The target is a PqqD family protein from Pseudonocardiaceae, or possibly one domain of it. Its site combines a helical face, bearing both acidic and nonpolar side chains, with a neighbouring strand and a tryptophan-containing tail. The binder is a nanobody, numbered sequentially rather than by an antibody scheme. All structures and effects described here come from modelling, and none has been checked by experiment.

Target sequence: MEHTIPLRRADVRTRRYRGVLVIATSERAFELNEEAEFVFRAIDGAATVHDIAARLADRYRYALLDAIADTWALVEALAERNVVVTAPGQAGATSSYGWTSPSAL

Starting nanobody: QVQLVESGGGLVQAGDSLRLSCAASGRTHSIQEMGWFRQAPGKERERVASIGRFISETDYADSVKGRFTISRDNAKRTLYLQMNTLKPEDTAVYYCAARATGRRMYWGQGTQVTVSS

Structure prediction before any mutation:
Amino acid sequence: MEHTIPLRRADVRTRRYRGVLVIATSERAFELNEEAEFVFRAIDGAATVHDIAARLADRYRYALLDAIADTWALVEALAERNVVVTAPGQAGATSSYGWTSPSAL
Amino acid sequence: QVQLVESGGGLVQAGDSLRLSCAASGRTHSIQEMGWFRQAPGKERERVASIGRFISETDYADSVKGRFTISRDNAKRTLYLQMNTLKPEDTAVYYCAARATGRRMYWGQGTQVTVSS
């Protein structure tokens, strides 16, 4: 997980629109917020999730464990959208980001 | 730990607008996605709208598209739901929800919205 080295897919395009980074794949486009852009730009095929999270935590001044969780969740969301891979030859994986309702009261 | 507190509910007439607020406190940077859910009497809780923290994607239930708008104010750590052109079928308890790391879910206590004809 945190020792994973993410890699940006070659077919991903980026542009800036009204100050916001937009990432486009063959299927759709996404806007990233500032923190997400920071993480995305740190994905270079060499840094681990832990390395990127350490930079995020330093830059935005919050706990390393929280930054690791945030960085991993973002990398996973980008992998689901075919923006990055977390291992050579990995295809996009099905996410379990579904919402869960509380038990009946 | 994340606490969510809803406000802004009330009794309104069909066609009116209402804006719900959800104040988030605690370890809010662990949140990955926030949303509004609603539950009418005798029905299951349903998602109304959601917005991602990092990827600015919004999603709406078909029944509210074009009438409701979800938004966030990150500086205030507040989630909003603007509800326009309210209908009696929008009557429900509205819950703020946050999905955090580790698949952890947080819920507010809910705020009642009642739309009379």

Mutations always refer to the nanobody, and target residues are identified as such.

## Mutant 1: position 103

The first mutation puts lysine in place of Arg103, a CDR3 residue resting against target Ser96. It is predicted to be neutral and is not kept. Lysine only grazes Ser96, which suggests that this contact contributes little.

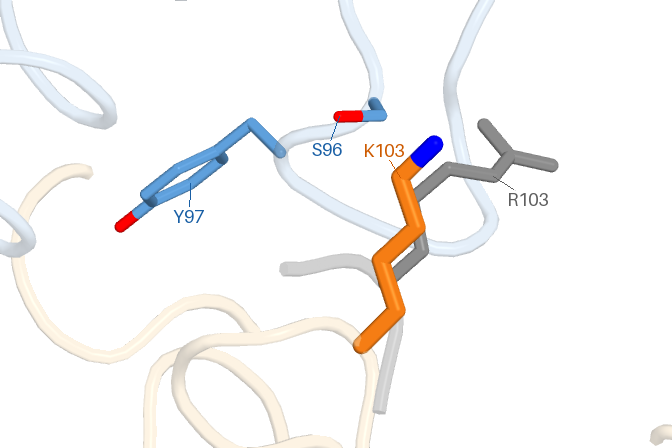
Lysine in place of Arg103 near target Ser96 and Tyr97, with the old side chain gray, the new one orange and target residues blue. Each close-up shows one of several predicted models, with close polar atoms joined by dashes; the description keeps to bonds found in a majority of the models.

## Mutant 2: positions 30, 54 and 103

Arginine in place of Ser30 is combined with valine in place of Phe54 and glycine in place of Arg103. Ser30 brushes target Asp70, and Arg103 meets target Ser96. Phe54, in CDR2, forms a backbone hydrogen bond with target Asn33 and packs against target Glu35, Ala36, Asp70 and Leu74.

The combination is predicted to weaken binding, and no reliable pose emerges. Valine may be too small to replace the ring, although the three effects cannot be separated.

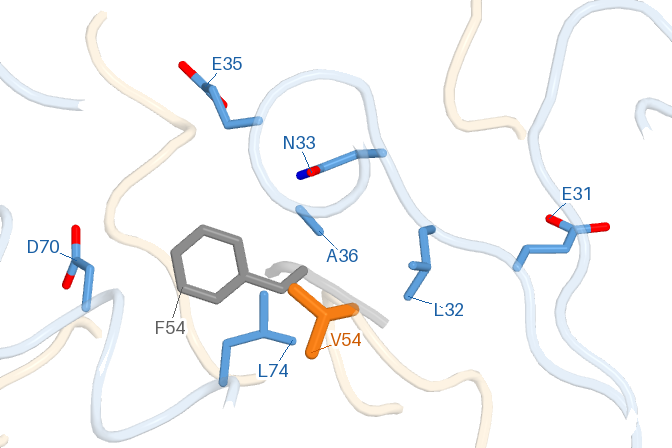
Valine in place of Phe54, with target Asn33, Glu35, Ala36, Asp70 and Leu74.

## Mutant 3: positions 56, 99 and 103

This mutant has threonine in place of Ser56, lysine in place of Arg99 and leucine in place of Arg103. Ser56 pairs with the backbone of target Glu31. Arg99 lies against target Tyr97 and Trp99, hydrogen bonding to the tyrosine's backbone, while Arg103 touches target Ser96.

Predicted binding is essentially unchanged, so the starting design stays. The pose shifts, Thr56 retains the backbone bond, and neither new CDR3 residue holds a steady contact. The two arginines appear dispensable at this stage.

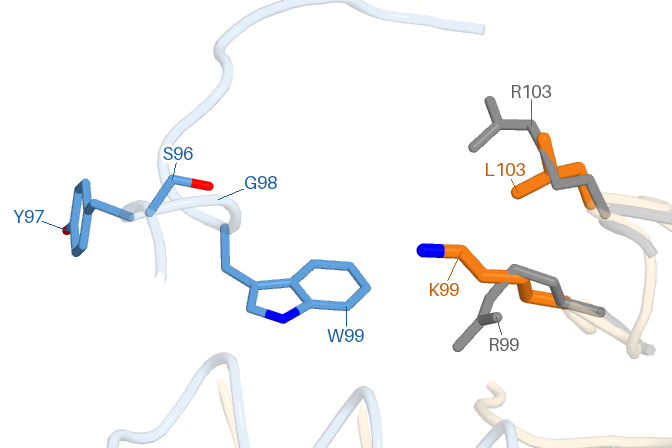
Lysine in place of Arg99 and leucine in place of Arg103, beside target Ser96, Tyr97 and Trp99.

## Mutant 4: positions 56, 103 and 105

Phenylalanine in place of Ser56 accompanies asparagine in place of Arg103 and leucine in place of Met105. The old residues contact target Glu31, Ser96 and Trp99, respectively.

Together the mutations are predicted to strengthen binding, making this the best design so far. Phe56 keeps the backbone bond and adds packing along target Glu31, Leu32 and Asn33. Leu105 meets target Trp99 and Thr100, Asn103 skims target Gly98, and the nanobody's Arg53 gains a hydrogen bond to target Tyr62. Covering the strand with a ring plausibly helps, but that mutation is not isolated.

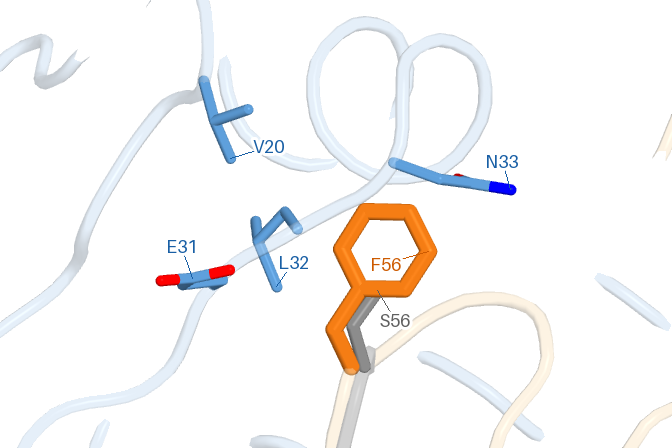
Phenylalanine in place of Ser56, with target Val20, Glu31, Leu32 and Asn33.

## Mutant 5: position 53

Lysine is tried in place of Arg53. This CDR2 arginine forms salt bridges with target Glu35 and Asp70, a hydrogen bond with target Tyr62, and a backbone hydrogen bond with target Asn33.

The mutation is predicted to be deleterious. Lysine holds on to Asp70 and Asn33 but loses the other two partners. Charge alone seems insufficient, probably because arginine's broad guanidinium group can reach several acceptors at once.

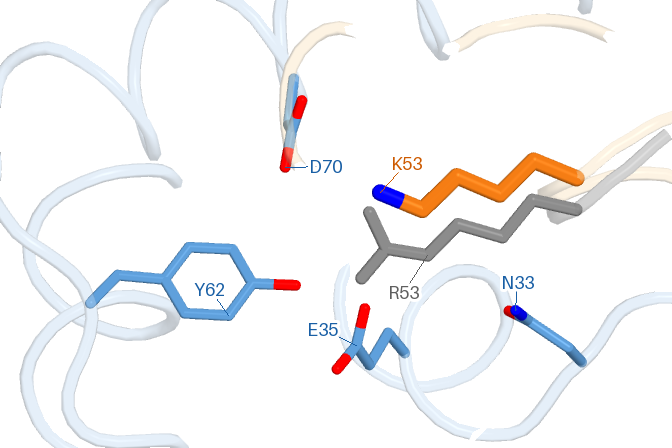
Lysine in place of Arg53, among target Asn33, Glu35, Tyr62 and Asp70.

## Mutant 6: positions 31, 33 and 55

Here the mutations are phenylalanine in place of Ile31, aspartate in place of Glu33 and valine in place of Ile55. Ile31 has no lasting target contact, Glu33 lies against target Trp99, and Ile55 packs among target Phe30, Leu32, Leu74 and Arg81.

Binding is predicted to weaken greatly, with no dependable pose. A bulky ring at 31 might distort CDR1, but the contacts do not identify the cause.

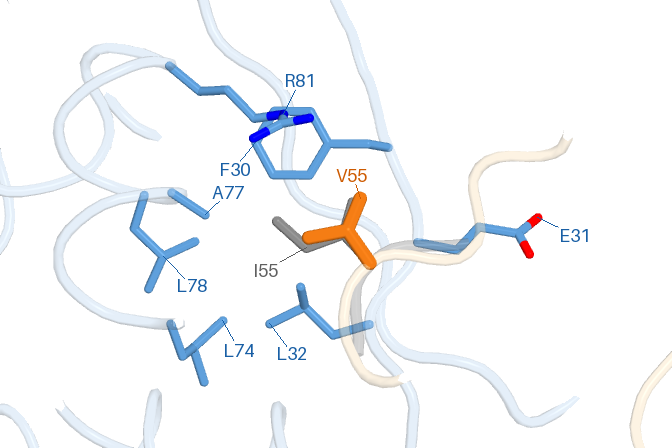
Valine in place of Ile55, near target Phe30, Leu32, Leu74 and Arg81.

## Mutant 7: positions 55, 56 and 105

Valine in place of Ile55 now comes with arginine in place of Phe56 and proline in place of Leu105. Ile55 sits in the patch around target Phe30, Phe56 covers target Glu31 through Asn33, and Leu105 touches target Trp99 and Thr100.

This set is predicted to be strongly deleterious, and the complex cannot be modelled with confidence. Losing the ring or constraining the CDR3 backbone with proline could each be responsible.

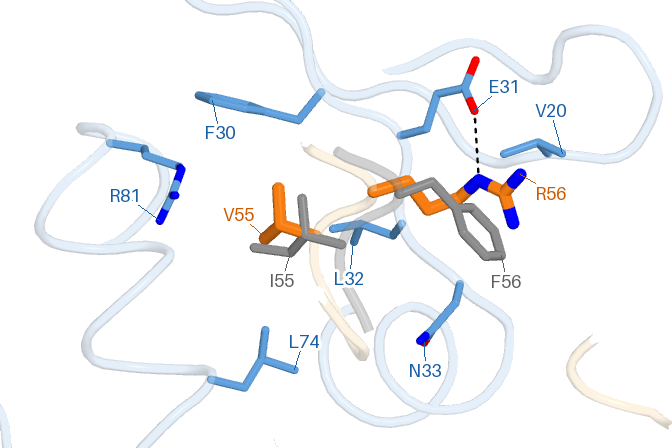
Valine in place of Ile55 and arginine in place of Phe56, beside target Phe30, Glu31, Leu32 and Asn33.

## Mutant 8: positions 30, 57 and 99

The mutant carries threonine in place of Ser30, asparagine in place of Glu57 and proline in place of Arg99. Ser30 scarcely reaches target Asp70. Glu57 rests on target Phe30 and forms a salt bridge with target Arg81, and Arg99 packs against target Tyr97 and Trp99.

Weaker binding is predicted, and the pose is uncertain. Asparagine cannot form the salt bridge and proline may reshape CDR3, though neither explanation is tested separately.

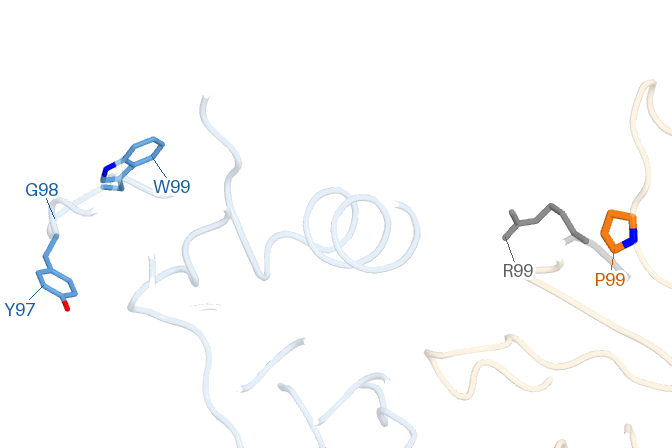
Proline in place of Arg99, next to target Tyr97, Gly98 and Trp99.

## Mutant 9: position 32

Isoleucine is introduced in place of Gln32, a CDR1 residue that hydrogen bonds to target Asp70.

This mutation is predicted to strengthen binding greatly and gives the new best design so far. Ile32 packs against target Ala73, Glu76 and Ala77. The pose shifts, and the nanobody's His29 now hydrogen bonds to Asp70, while its Arg53 lets go of target Glu35 and Tyr62. The two alanines offer a nonpolar patch on the helix, which probably suits a branched hydrocarbon better than an amide.

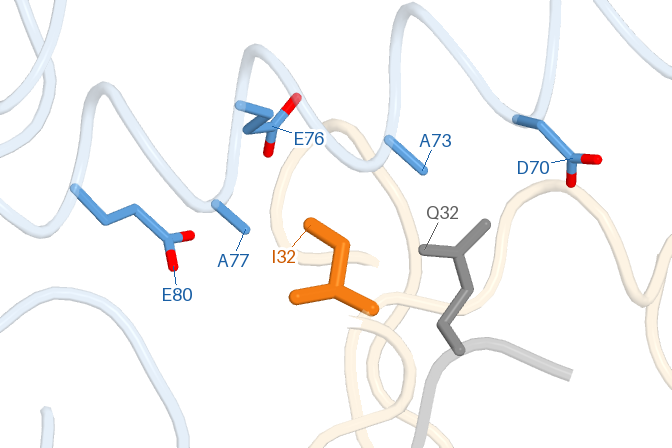
Isoleucine in place of Gln32, with target Asp70, Ala73, Glu76 and Ala77.

## Mutant 10: positions 33, 52 and 55

Serine in place of Glu33 is joined by alanine in place of Gly52 and valine in place of Ile55. Glu33 packs against and hydrogen bonds to target Trp99, Gly52 has no steady partner, and Ile55 touches target Phe30 and Arg81.

The trio is predicted to be beneficial, and all three mutations are carried forward. The new contacts are faint: Ser33 with target Leu105, Ala52 with target Arg81, and Val55 with Arg81 and target Phe30 through Asn33. They do not explain the gain. Valine at 55 is evidently tolerated here, despite its presence in mutants 6 and 7.

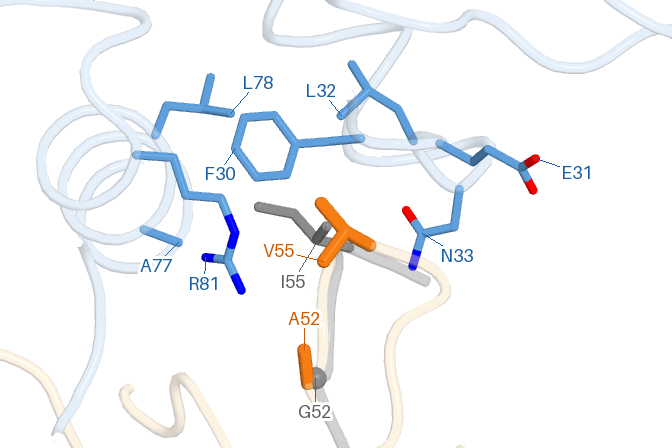
Valine in place of Ile55 and alanine in place of Gly52, near target Phe30, Leu32 and Arg81.

## Mutant 11: positions 35, 54 and 98

This mutant places tyrosine in place of Gly35, tryptophan in place of Phe54 and leucine in place of Ala98. Gly35 and Ala98 lightly touch target Leu105. Phe54 now packs against target Ala73 and Leu74 while pairing with the backbone of target Asn33.

The mutations are predicted to weaken binding. Trp54 keeps the backbone bond and contacts target Glu35, Ala36, Asp70 and Leu74, but Tyr35 and Leu98 find no steady partner. The nanobody's Arg53 also loses its salt bridge to Asp70. Three larger side chains may crowd the loops out of their preferred arrangement.

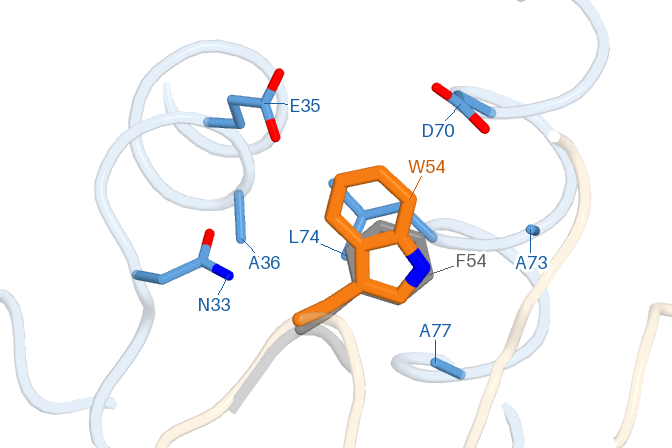
Tryptophan in place of Phe54, with target Asn33, Glu35, Ala36, Asp70 and Leu74.

## Mutant 12: position 54

Asparagine in place of Phe54 changes the residue that meets target Asn33, Ala73 and Leu74.

A large loss of binding is predicted. Asn54 still touches Leu74, but the Ala73 contact and the backbone bond to Asn33 disappear. The ring probably both fills a nonpolar recess and holds CDR2 in register with the strand, which a small polar group cannot do.

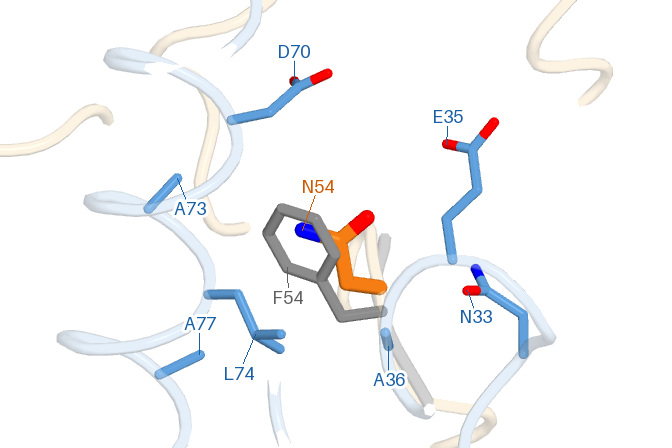
Asparagine in place of Phe54, near target Asn33, Ala73 and Leu74.

## Mutant 13: position 99

Lysine in place of Arg99 is now examined alone. In the best design so far, the arginine forms a salt bridge with target Glu80, packs against target Trp99 and Leu105, and hydrogen bonds to that leucine's backbone.

The predicted effect is neutral, and arginine stays. Lysine preserves the Glu80 and Trp99 contacts, and adds packing and a hydrogen bond to the backbone of target Tyr97. Either long, positive side chain seems adequate.

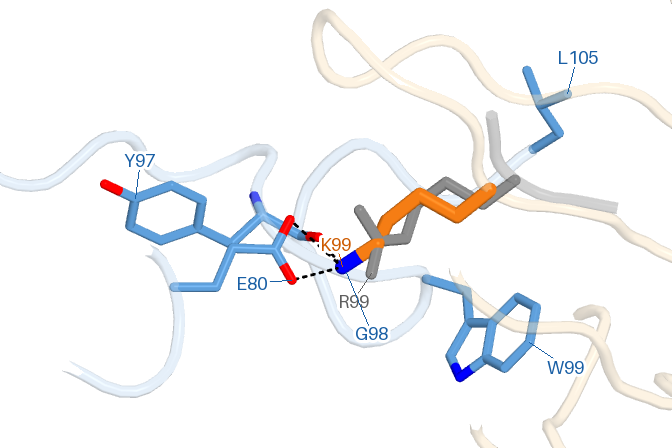
Lysine in place of Arg99, among target Glu80, Tyr97, Trp99 and Leu105.

## Mutant 14: positions 33, 53 and 101

Glutamate returns in place of Ser33, alongside methionine in place of Arg53 and serine in place of Thr101. Ser33 grazes target Leu105, Arg53 bonds to target Asn33 and Asp70, and Thr101 packs against target Trp72 and Ala73.

This combination is predicted to be deleterious. Glu33 regains target Trp99, and Ser101 trades its packing for a hydrogen bond to target Glu76. Met53 keeps only the backbone bond to Asn33. The lost salt bridge and helix packing are likely costs, in unknown proportion.

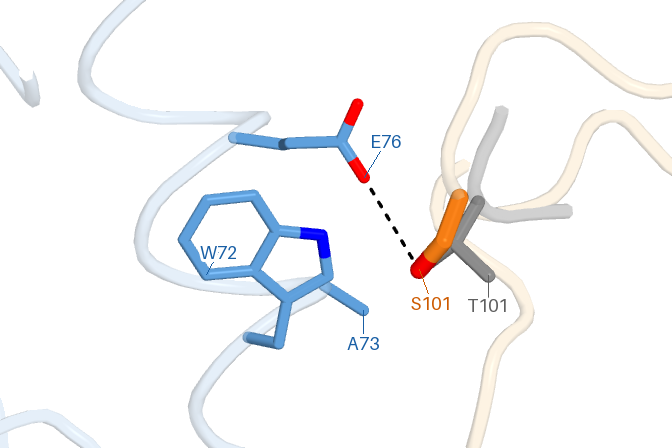
Serine in place of Thr101, beside target Trp72, Ala73 and Glu76.

## Mutant 15: positions 29, 32 and 99

The mutations are tyrosine in place of His29, glutamine in place of Ile32 and histidine in place of Arg99. His29 packs against target Tyr62, Asp66 and Asp70, hydrogen bonding to the last. Ile32 covers target Ala73, Glu76 and Ala77, and Arg99 links target Glu80 with the tail.

They are predicted to weaken binding severely, leaving no trustworthy pose. Restoring glutamine undoes the mutation behind mutant 9's gain and probably accounts for part of the loss.

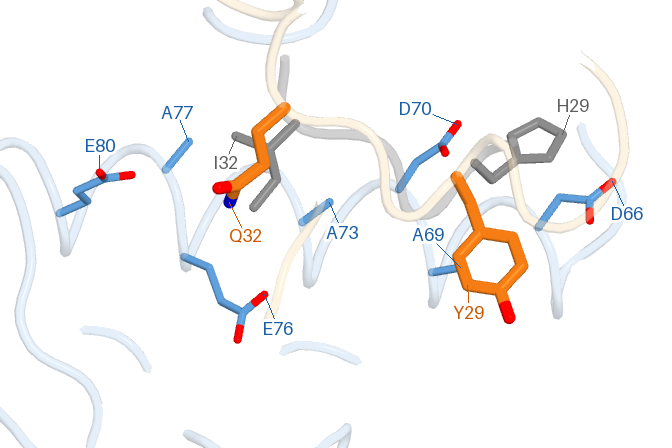
Tyrosine in place of His29 and glutamine in place of Ile32, along target Asp66, Asp70, Ala73 and Ala77.

## Mutant 16: positions 30, 35 and 56

Arginine in place of Ser30 is paired with aspartate in place of Gly35 and tyrosine in place of Phe56. Ser30 brushes target Ala69 and Ala73, and Gly35 brushes target Leu105. Phe56 lies across target Val20, Glu31, Leu32 and Asn33, with its backbone bonded to Glu31.

The predicted effect is strongly deleterious, and no convincing pose is found. Tyrosine adds only a hydroxyl, so the two charged groups introduced at small positions are the likelier, though unproven, cause.

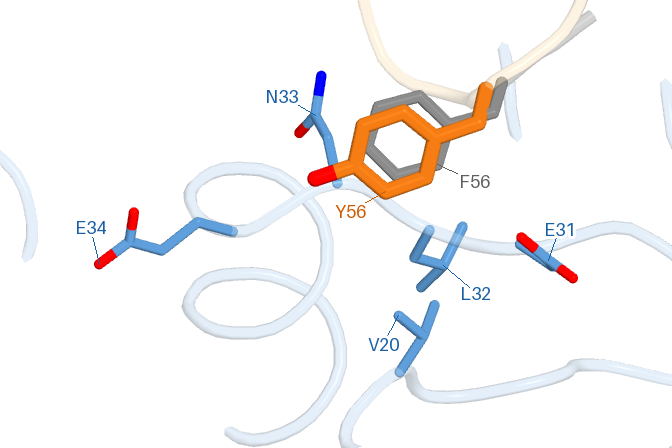
Tyrosine in place of Phe56, with target Val20, Glu31, Leu32 and Asn33.

## Mutant 17: position 57

Proline is put in place of Glu57, which forms a salt bridge with target Arg81 and both packs against and hydrogen bonds to target Tyr97.

Binding is predicted to become much weaker. Pro57 makes no steady contact, and its neighbour Phe56 loses target Val20 and Leu32. Proline probably costs twice, by removing the carboxylate and by disturbing the CDR2 backbone.

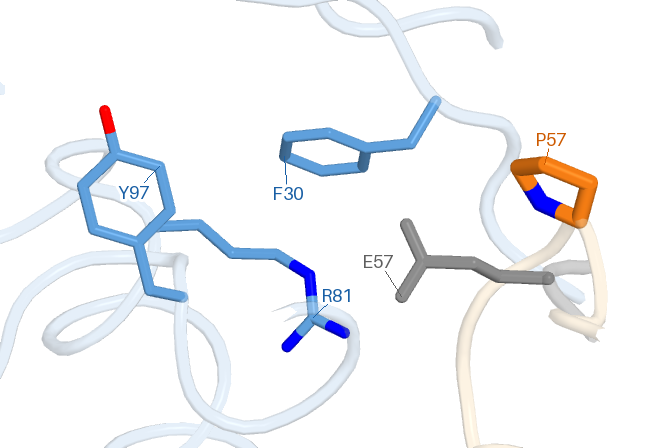
Proline in place of Glu57, near target Phe30, Arg81 and Tyr97.

## What the target wants from a binder

The best design overall is mutant 10, which has a confidently modelled interface and is predicted to bind far more strongly than the starting nanobody. It carries Ile32, Ser33, Ala52, Val55, Phe56, Asn103 and Leu105.

Final nanobody: QVQLVESGGGLVQAGDSLRLSCAASGRTHSIISMGWFRQAPGKERERVASIARFVFETDYADSVKGRFTISRDNAKRTLYLQMNTLKPEDTAVYYCAARATGNRLYWGQGTQVTVSS

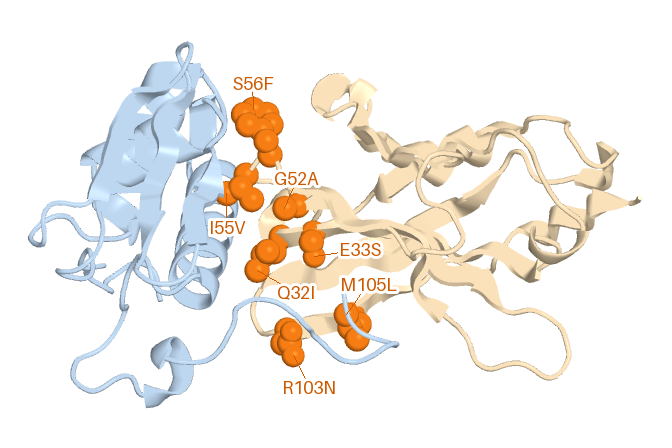
The final complex, with the target pale blue, the nanobody pale orange and side chains that differ from the start shown as orange spheres.

The predictions favor nonpolar packing on the target's helix: isoleucine at nanobody position 32 over target Ala73 and Ala77, and phenylalanine at 54 against target Ala73 and Leu74. CDR2 should keep its backbone bonds to target Glu31 and Asn33. Phenylalanine at 56 covers that stretch, although its benefit is seen only in combination.

Around this core, the models favor complementary charges: arginine at 53 for target Asp70, glutamate at 57 for target Arg81, and arginine or lysine at 99 near target Glu80. The nanobody's His29 and Thr101 add helix contacts whose separate worth is untested, while position 103 accepts several side chains.

The clearest things to avoid, according to the predictions, are glutamine at 32, lysine at 53, asparagine at 54 and proline at 57. Proline in CDR3 and larger or charged residues at 30, 31, 35 and 98 also warrant caution, though they appear only alongside other mutations.